Designing a minibinder for an Aha1-like domain

The target is an Activator of Hsp90 ATPase homologue 1/2-like C-terminal domain-containing protein from unclassified Elusimicrobiota. Its site spans several strands and their neighbouring loops, where hydrophobic side chains lie among polar and charged ones.

Target sequence: MAHRRPPAADIRFAAFVKAKPEDVYRSLTSARELCVWWLDRAETDARNTGRVRMVWPARKATKDARRQRGQEVSGVFVDLDPGRKVAWMLDEGSRAEGVPPLVSLFIEKAPRGSQVTLIHAGFPGAASKAKLRDRYRQSWEDCVAKLKLYLDQGKLCKEDVLTLADVELLRRAGRRR

Starting binder, 74 residues: MKNLTENQKKVVKKLKEYVDDEEAGFSEAQKKSAYKTIKALIVLFQENPGLEFTDEQIELFKDQLDAHKEYIKK

Predicted complex (target, then binder):
């Protein structure tokens, strides 16, 4: 096969969370709860084809980056499966050119909690799009990290960009108390 | 579906044909999930008559359906 169509570059993050599947599902679909751990404002109609609107907090400036405005994204929920799957399809105007519209979070029951997997698949593999993929990759890792921090420890960190490694470090540093 | 443009009809047709293609390898449960996703796309099209997919965007959407299906338990 001399010329195989390349697979799209996928964004995938998985984390174990100390919450039962139903609580993970609610954390991802309740507008009020989304605003506790992740968003500045949210409107959700948690049914298939129901509208979703998500507004992120503005991000702090760093020495290497200017302060970023909070993003606003809208779309519809798709193929919801209570306790198993939350997904949405982003409106055209809510995503940069080349960003695929479908984002899914899969929830699987596990001992003492749930395994959560976020998929944002189908990014173009071209090198000219690498920075775009990396920005979304950072944003989705931040999402999963914040969800894990919230569900595992009841802690919030909405104003910073987190990695999953950051959440592990925070767990270790605060555990003796 | 009613009130779709010609591009939108083409997109929906191509996605359904892909999901139905035996070589794509969707199980019954994976097809059901993909059809629900395509239905939501139809809703977005109906709300946005000017929204069009290029051929590249159609292929990226197929890639999305493909990647997401592996997480459908059945």
């Amino acid at each position: 096969m001399a010329h195989r169509r390349p697979p799209a570059a996928d964004i995938r993050f998985a984390a174990f969370v100390k919450a039962k599947p139903e609580d993970v599902y609610r954390s991802l679909t309740s507008a009020r709860e989304l605003c506790v751990w992740w968003l500045d404002r949210a409107e959700t109609d948690a049914r298939n084809t129901g509208r979703v609107r998500m507004v992120w907090p503005a991000r702090k400036a760093t020495k290497d980056a200017r302060r970023q405005r909070g993003q606003e994204v809208s779309g519809v929920f798709v193929d919801l499966d209570p306790g198993r799957k939350v997904a949405w399809m982003l409106d055209e105007g809510s995503r940069a050119e080349g960003v695929p519209p479908l984002v899914s979070l899969f929830i699987e029951k596990a001992p003492r909690g749930s395994q959560v997997t976020l998929i944002h698949a189908g990014f173009p593999g071209a090198a000219s799009k690498a920075k775009l993929r990396d920005r979304y990759r950072q944003s989705w890792e931040d999402c999963v990290a914040k969800l894990k921090l919230y569900l595992d420890q009841g802690k919030l960190c909405k104003e910073d960009v987190l990695t999953l490694a950051d959440v592990e470090l925070l767990r270790r540093a605060g555990r003796r108390r | 579906m009613k009130n779709l443009t010609e591009n939108q009809k083409k997109v929906v047709k191509k996605l359904k044909e892909y999901v139905d293609d035996e070589e794509a390898g969707f199980s019954e449960a994976q097809k059901k999930s993909a059809y629900k996703t395509i239905k939501a796309l139809i809703v977005l099209f109906q709300e946005n008559p000017g929204l069009e997919f290029t051929d590249e965007q159609i292929e990226l959407f197929k890639d999305q359906l493909d990647a997401h299906k592996e997480y459908i338990k059945k």

All structures and outcomes here are computed, so statements about binding describe predicted interface quality that no experiment has checked. Each variant is compared with the parent sequence, the best design up to that point, and its changes are carried forward only where stated.

1. Binder L41 and L44 in helix 2 both rest on target M89, and L44 also touches target V76. What do L41→V and L44→M do together? The variant is expected to be a weaker binder. Both new residues reach M89, but M44 misses V76. Looser hydrophobic packing may be responsible, though neither change is tested alone.

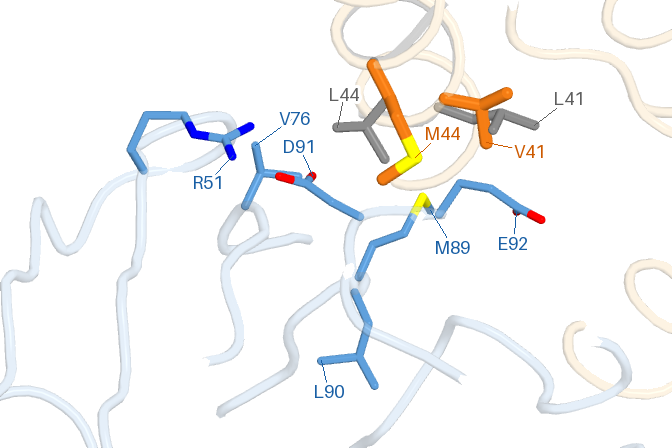
L41→V and L44→M near target V76 and M89, with old side chains gray, new ones orange and target residues blue. In every panel, a dashed line is a polar contact in that particular model; a bond that most other predictions lack is treated as absent in the text.

2. What if binder L41, lying against target M89, becomes aromatic through L41→F? The result is far inferior by the score. No reliable binding arrangement emerges, so the ring's contacts are unknown. It may be too bulky for the space leucine occupies.

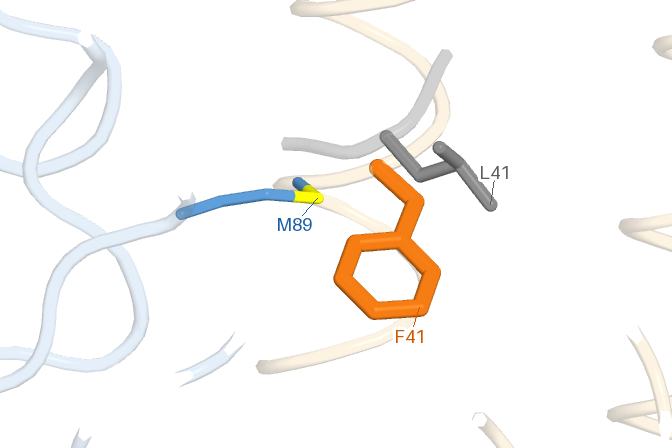
L41→F beside target M89.

3. In helix 3, binder L60 touches target P124, while binder F61 meets target M89 and P101. How do L60→I and F61→Y fare? A much weaker binder is expected. I60 only grazes target P100 and G122, Y61 keeps just M89, and binder K36 loses its salt bridge to target D79. Altered branching, the added hydroxyl or both probably disturb the fit against the loops.

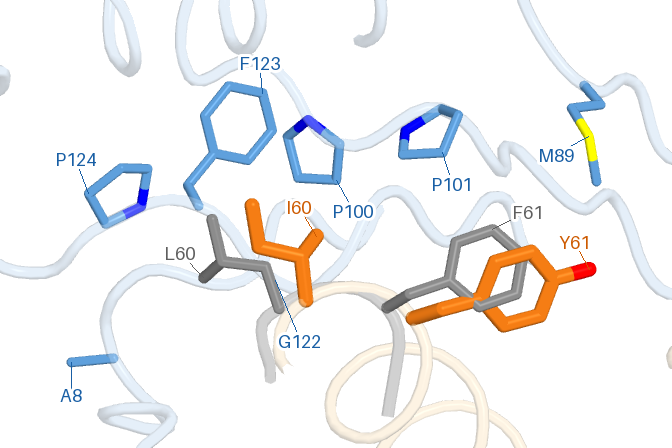
L60→I and F61→Y near target M89, P101 and P124.

4. Binder L44 covers target V76 and M89. What follows from L44→Y? This variant is inferior by the score. Tyrosine keeps both contacts and hydrogen-bonds to target D91, but among other rearrangements, binder E47 loses its salt bridge to target R51. Accommodating the ring may cost more than the new bond returns.

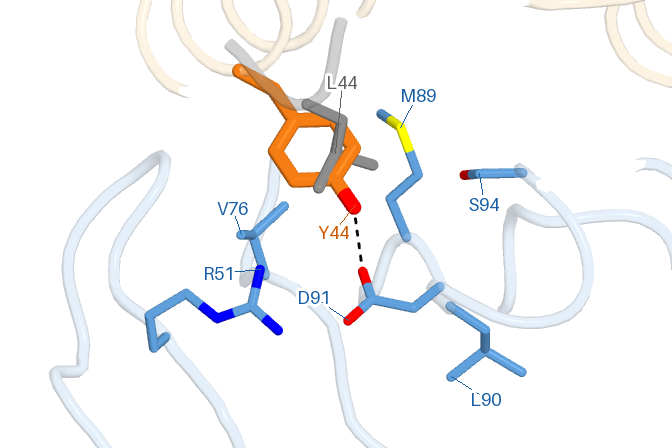
L44→Y among target R51, V76, M89 and D91.

5. Binder F53, in a loop, has no lasting target contact, while H68 in helix 3 hydrogen-bonds to target S104 and touches L102, V103 and I119. What comes of F53→M and H68→Y? The score is about the same. M53 stays unengaged, and Y68 packs in the same area, bonding to the target backbone at L102, I119 and A121. One set of polar contacts seems to substitute for another.

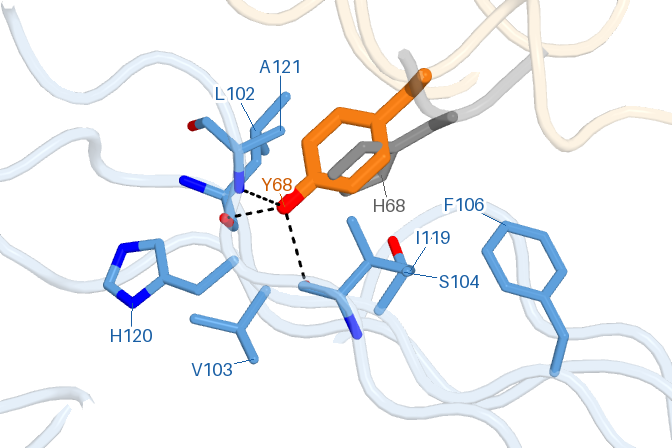
H68→Y near target L102, S104, I119 and A121.

6. Binder Q64 in helix 3 nestles against target P100, L102 and A121, hydrogen-bonding to the backbone of the latter two. What is the effect of Q64→Y? The design is expected to be a weaker binder. The binder shifts, with Y64 touching L102 and bonding to target D79 instead. A hydroxyl on a rigid ring probably cannot reproduce the geometry of glutamine's amide, with its separate donor and acceptor.

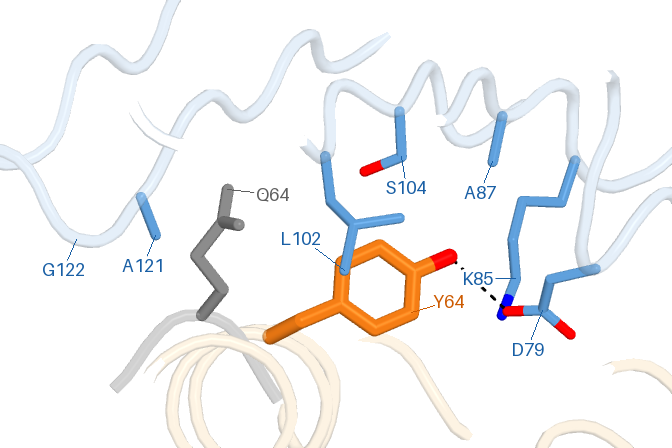
Q64→Y with target D79, L102 and A121.

7. Binder T37 in helix 2 sits against target L102. How does T37→I compare? It is expected to be a much stronger binder and becomes the parent sequence. I37 still meets L102, and replacing a hydroxyl with hydrocarbon plausibly suits that nonpolar neighbour. Binder E59 gains a salt bridge to target R4, and binder L60 reaches target G122 and F123, although the K36 bridge to target D79 goes.

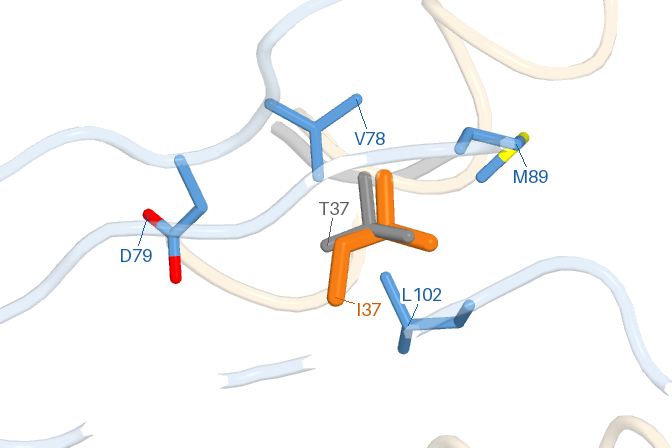
T37→I beside target V78, M89 and L102.

8. In helix 3, binder D63 pairs with target R4 and touches R5, while binder Y71 lies across target F106, T117 and I119. Where do D63→Q and Y71→I lead? They give a design that is inferior by the score. Q63 merely brushes the target, I71 misses T117, and binder E59 also loses its bridge to R4. Lost charge or shorter reach could each contribute.

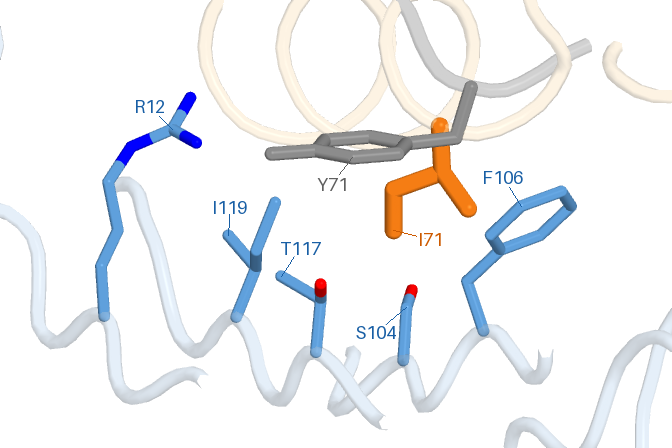
Y71→I near target F106, T117 and I119.

9. Binder E47 in helix 2 forms a salt bridge with target R51, and binder Q64 holds the target backbone at L102 and A121. What happens with E47→S and Q64→Y? The pair is far inferior by the score. The binder moves, S47 finds no stable partner, and Y64 settles on target V99, P101 and G122. Losing polar anchors on both helices is a likely cause.

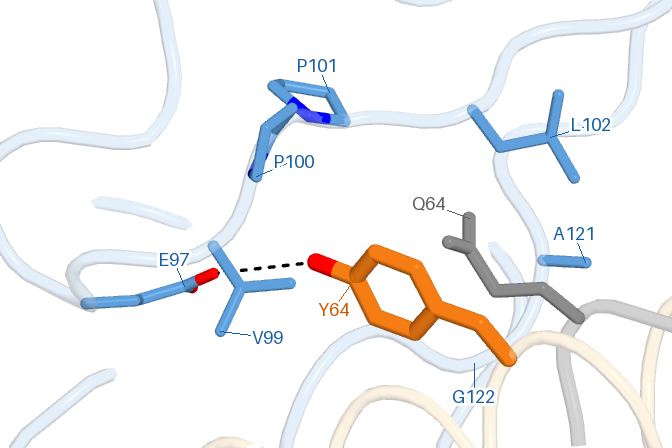
Q64→Y near target V99, P101 and G122.

10. Binder loop residue L51 touches target E92, and binder Y71 covers target F106, T117 and I119. What do L51→N and Y71→M bring? The variant is superior by the score, and both changes join I37 in the parent sequence. Each new residue keeps the old partners, so the contacts do not explain the gain. Asparagine may suit a charged neighbour, or flexible methionine may fit more easily.

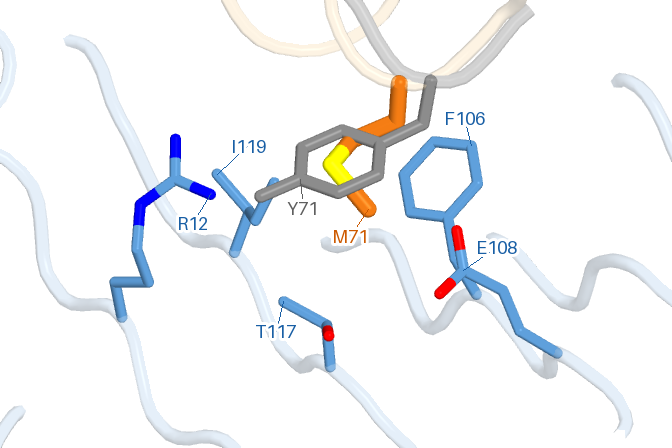
Y71→M beside target F106, T117 and I119.

11. In this parent sequence, binder Q64 still bonds to the target backbone at L102 and A121. How does Q64→Y fare here? A much weaker binder is expected. Tyrosine touches both residues without bonding to them, which suggests that packing alone cannot replace the amide's hydrogen bonds.

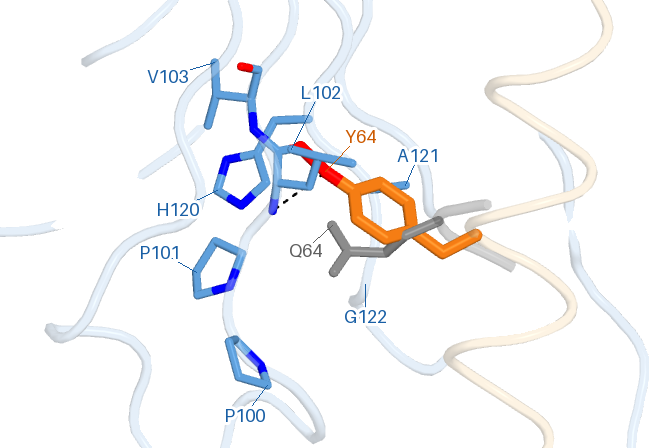
Q64→Y near target P100, L102 and A121.

12. Binder H68 now bonds to target D79 and S104, and binder M71 rests on target F106, T117 and I119. What results from H68→Q and M71→Y? Predicted binding is essentially unchanged. Q68 bonds to target K85 and S104, while Y71 keeps the packing and adds a bond to target R12. This cautions against crediting methionine alone for the gain in variant 10.

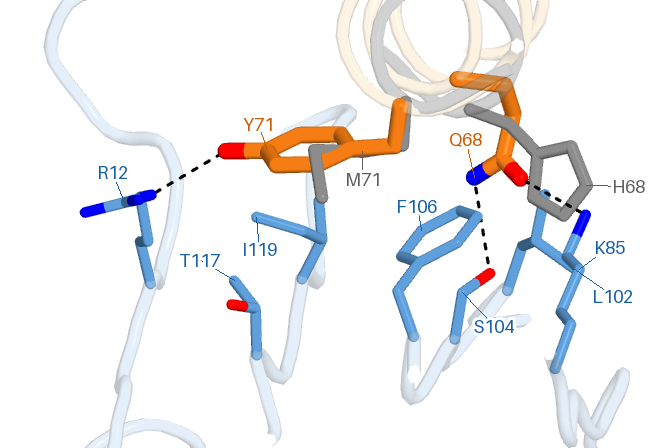
H68→Q and M71→Y with target R12, K85, S104 and F106.

13. Binder A40 in helix 2 faces target V78. What does A40→L do? By the score, it is far inferior. Leucine touches target T49 as well as V78, but binder I37 loses its own contact with V78. The larger side chain probably props the helix away from a surface that alanine lets it approach closely.

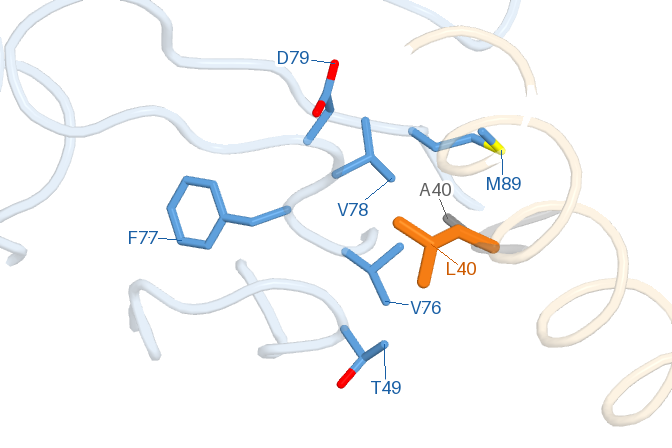
A40→L near target T49 and V78.

14. Binder E59 and D63 in helix 3 both form salt bridges with target R4. How do E59→W and D63→G affect the design? It is expected to be a weaker binder. W59 leans on target R4 and R5, while G63 scarcely reaches target G122. Losing the charge pairing is a plausible cause, and glycine may also destabilize the helix.

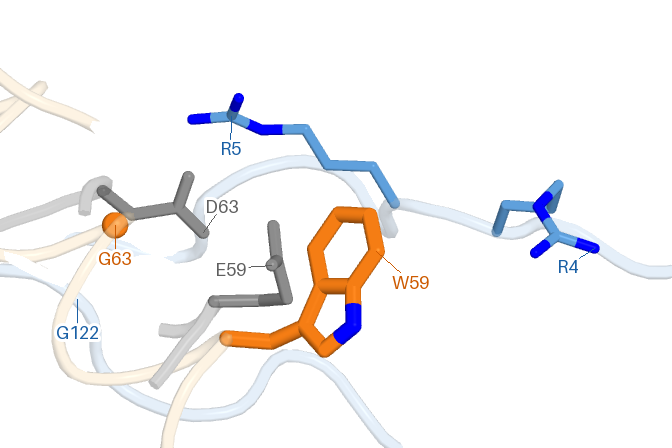
E59→W and D63→G near target R4, R5 and G122.

15. Binder L44 contacts target V76 and M89, and binder M71 spans target F106, T117 and I119. What about L44→Q with M71→I? The combination is inferior by the score. Q44 bonds to target D91 and the M89 backbone but leaves V76, and I71 falls short of T117. The added hydrogen bonds apparently fail to repay the lost packing.

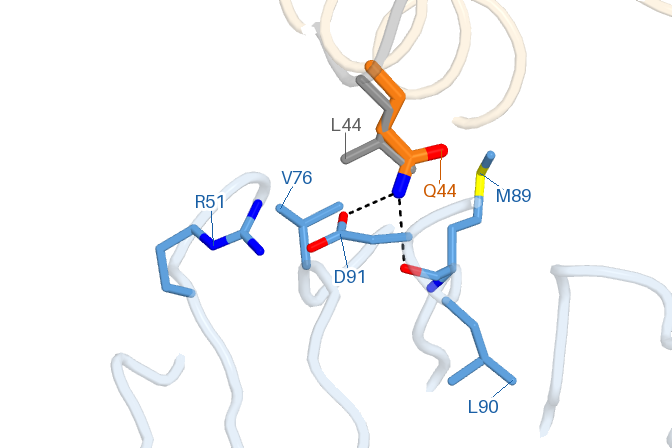
L44→Q beside target V76, M89 and D91.

16. Binder E23, in a loop, just grazes target A2. What does the charge reversal E23→R produce? The variant is about level with the parent sequence. R23 has no persistent partner, so this position is probably too peripheral for its charge to matter much.

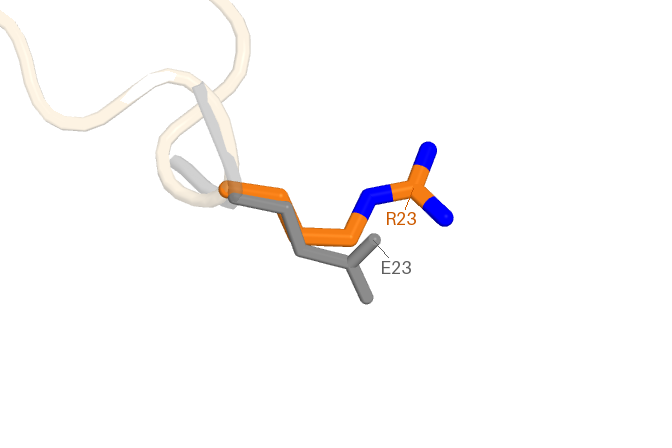
E23→R, with no target residue near enough to draw.

17. Binder S33 in helix 2 hydrogen-bonds to target D79, and binder Q64 to the target backbone at L102 and A121. What follows from S33→Y and Q64→K? This is expected to be a much weaker binder. Its placement is too uncertain to assign contacts. Lysine's side chain cannot accept a hydrogen bond, and tyrosine may crowd D79, but their effects cannot be separated.

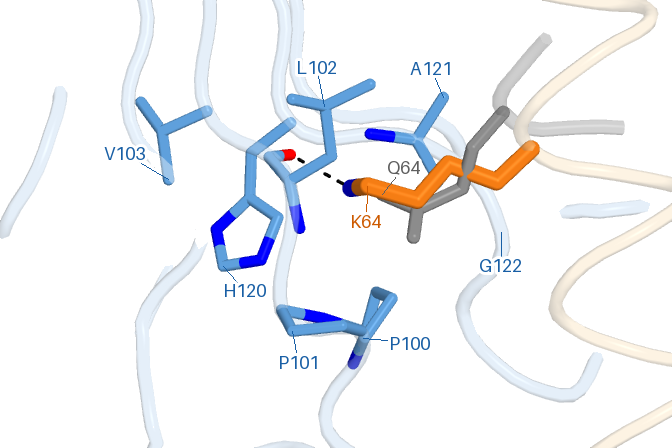
Q64→K near target P100, L102 and A121.

18. Binder S33 and H68 both bond to target D79, and H68 also to target S104. How do S33→T and H68→Q compare? The score hardly moves. T33 keeps the bond to D79, and Q68 bonds to target K85 and S104. Both positions seem to tolerate these polar substitutes.

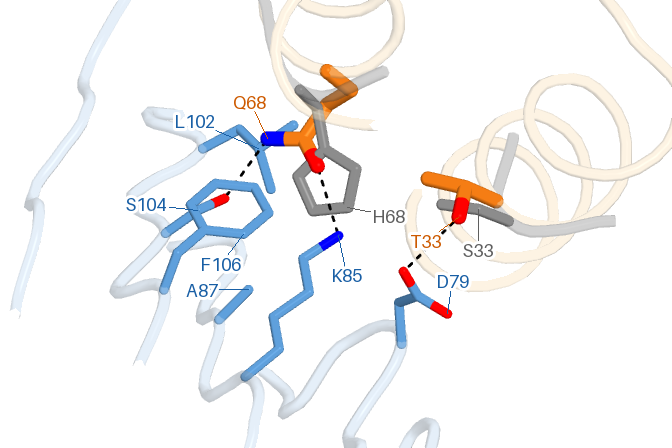
S33→T and H68→Q with target D79, K85 and S104.

The best design overall is variant 10, which carries T37→I, L51→N and Y71→M. It has a confidently predicted interface and is expected to be a much stronger binder than the starting design.

Final sequence: MKNLTENQKKVVKKLKEYVDDEEAGFSEAQKKSAYKIIKALIVLFQENPGNEFTDEQIELFKDQLDAHKEMIKK

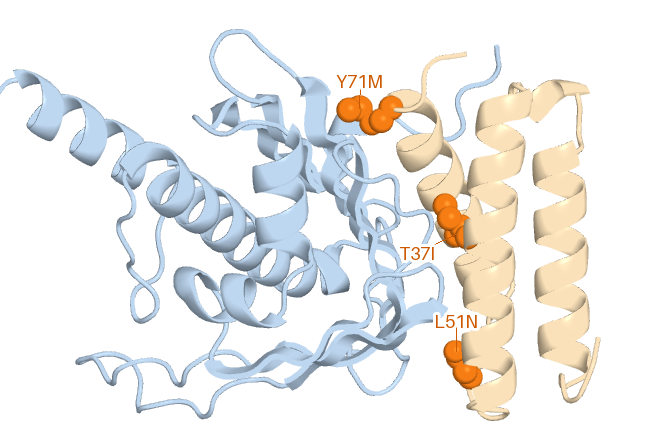
The final complex, with the target pale blue, the binder pale orange and side chains that differ from the start as orange spheres.

The predictions favor a closely fitted hydrophobic face on binder helix 2, laid over target V76, V78, M89 and L102. Isoleucine at 37 gives the clearest gain, alongside a small alanine at 40 and leucines at 41 and 44. On helix 3, they favor glutamine at 64 to bond with the target backbone at L102 and A121. Evidence from paired changes also supports binder L60 and F61 against the target's loops, acidic residues at 59 and 63 facing target R4, and methionine or tyrosine at 71 to span target F106, T117 and I119.

Binder position 68 appears to accept several hydrogen-bonding side chains, and position 33 either serine or threonine. The predictions argue against extra bulk at 40 or 41, against losing the amide at 64, and against replacing leucine at 44 for the sake of added hydrogen bonds.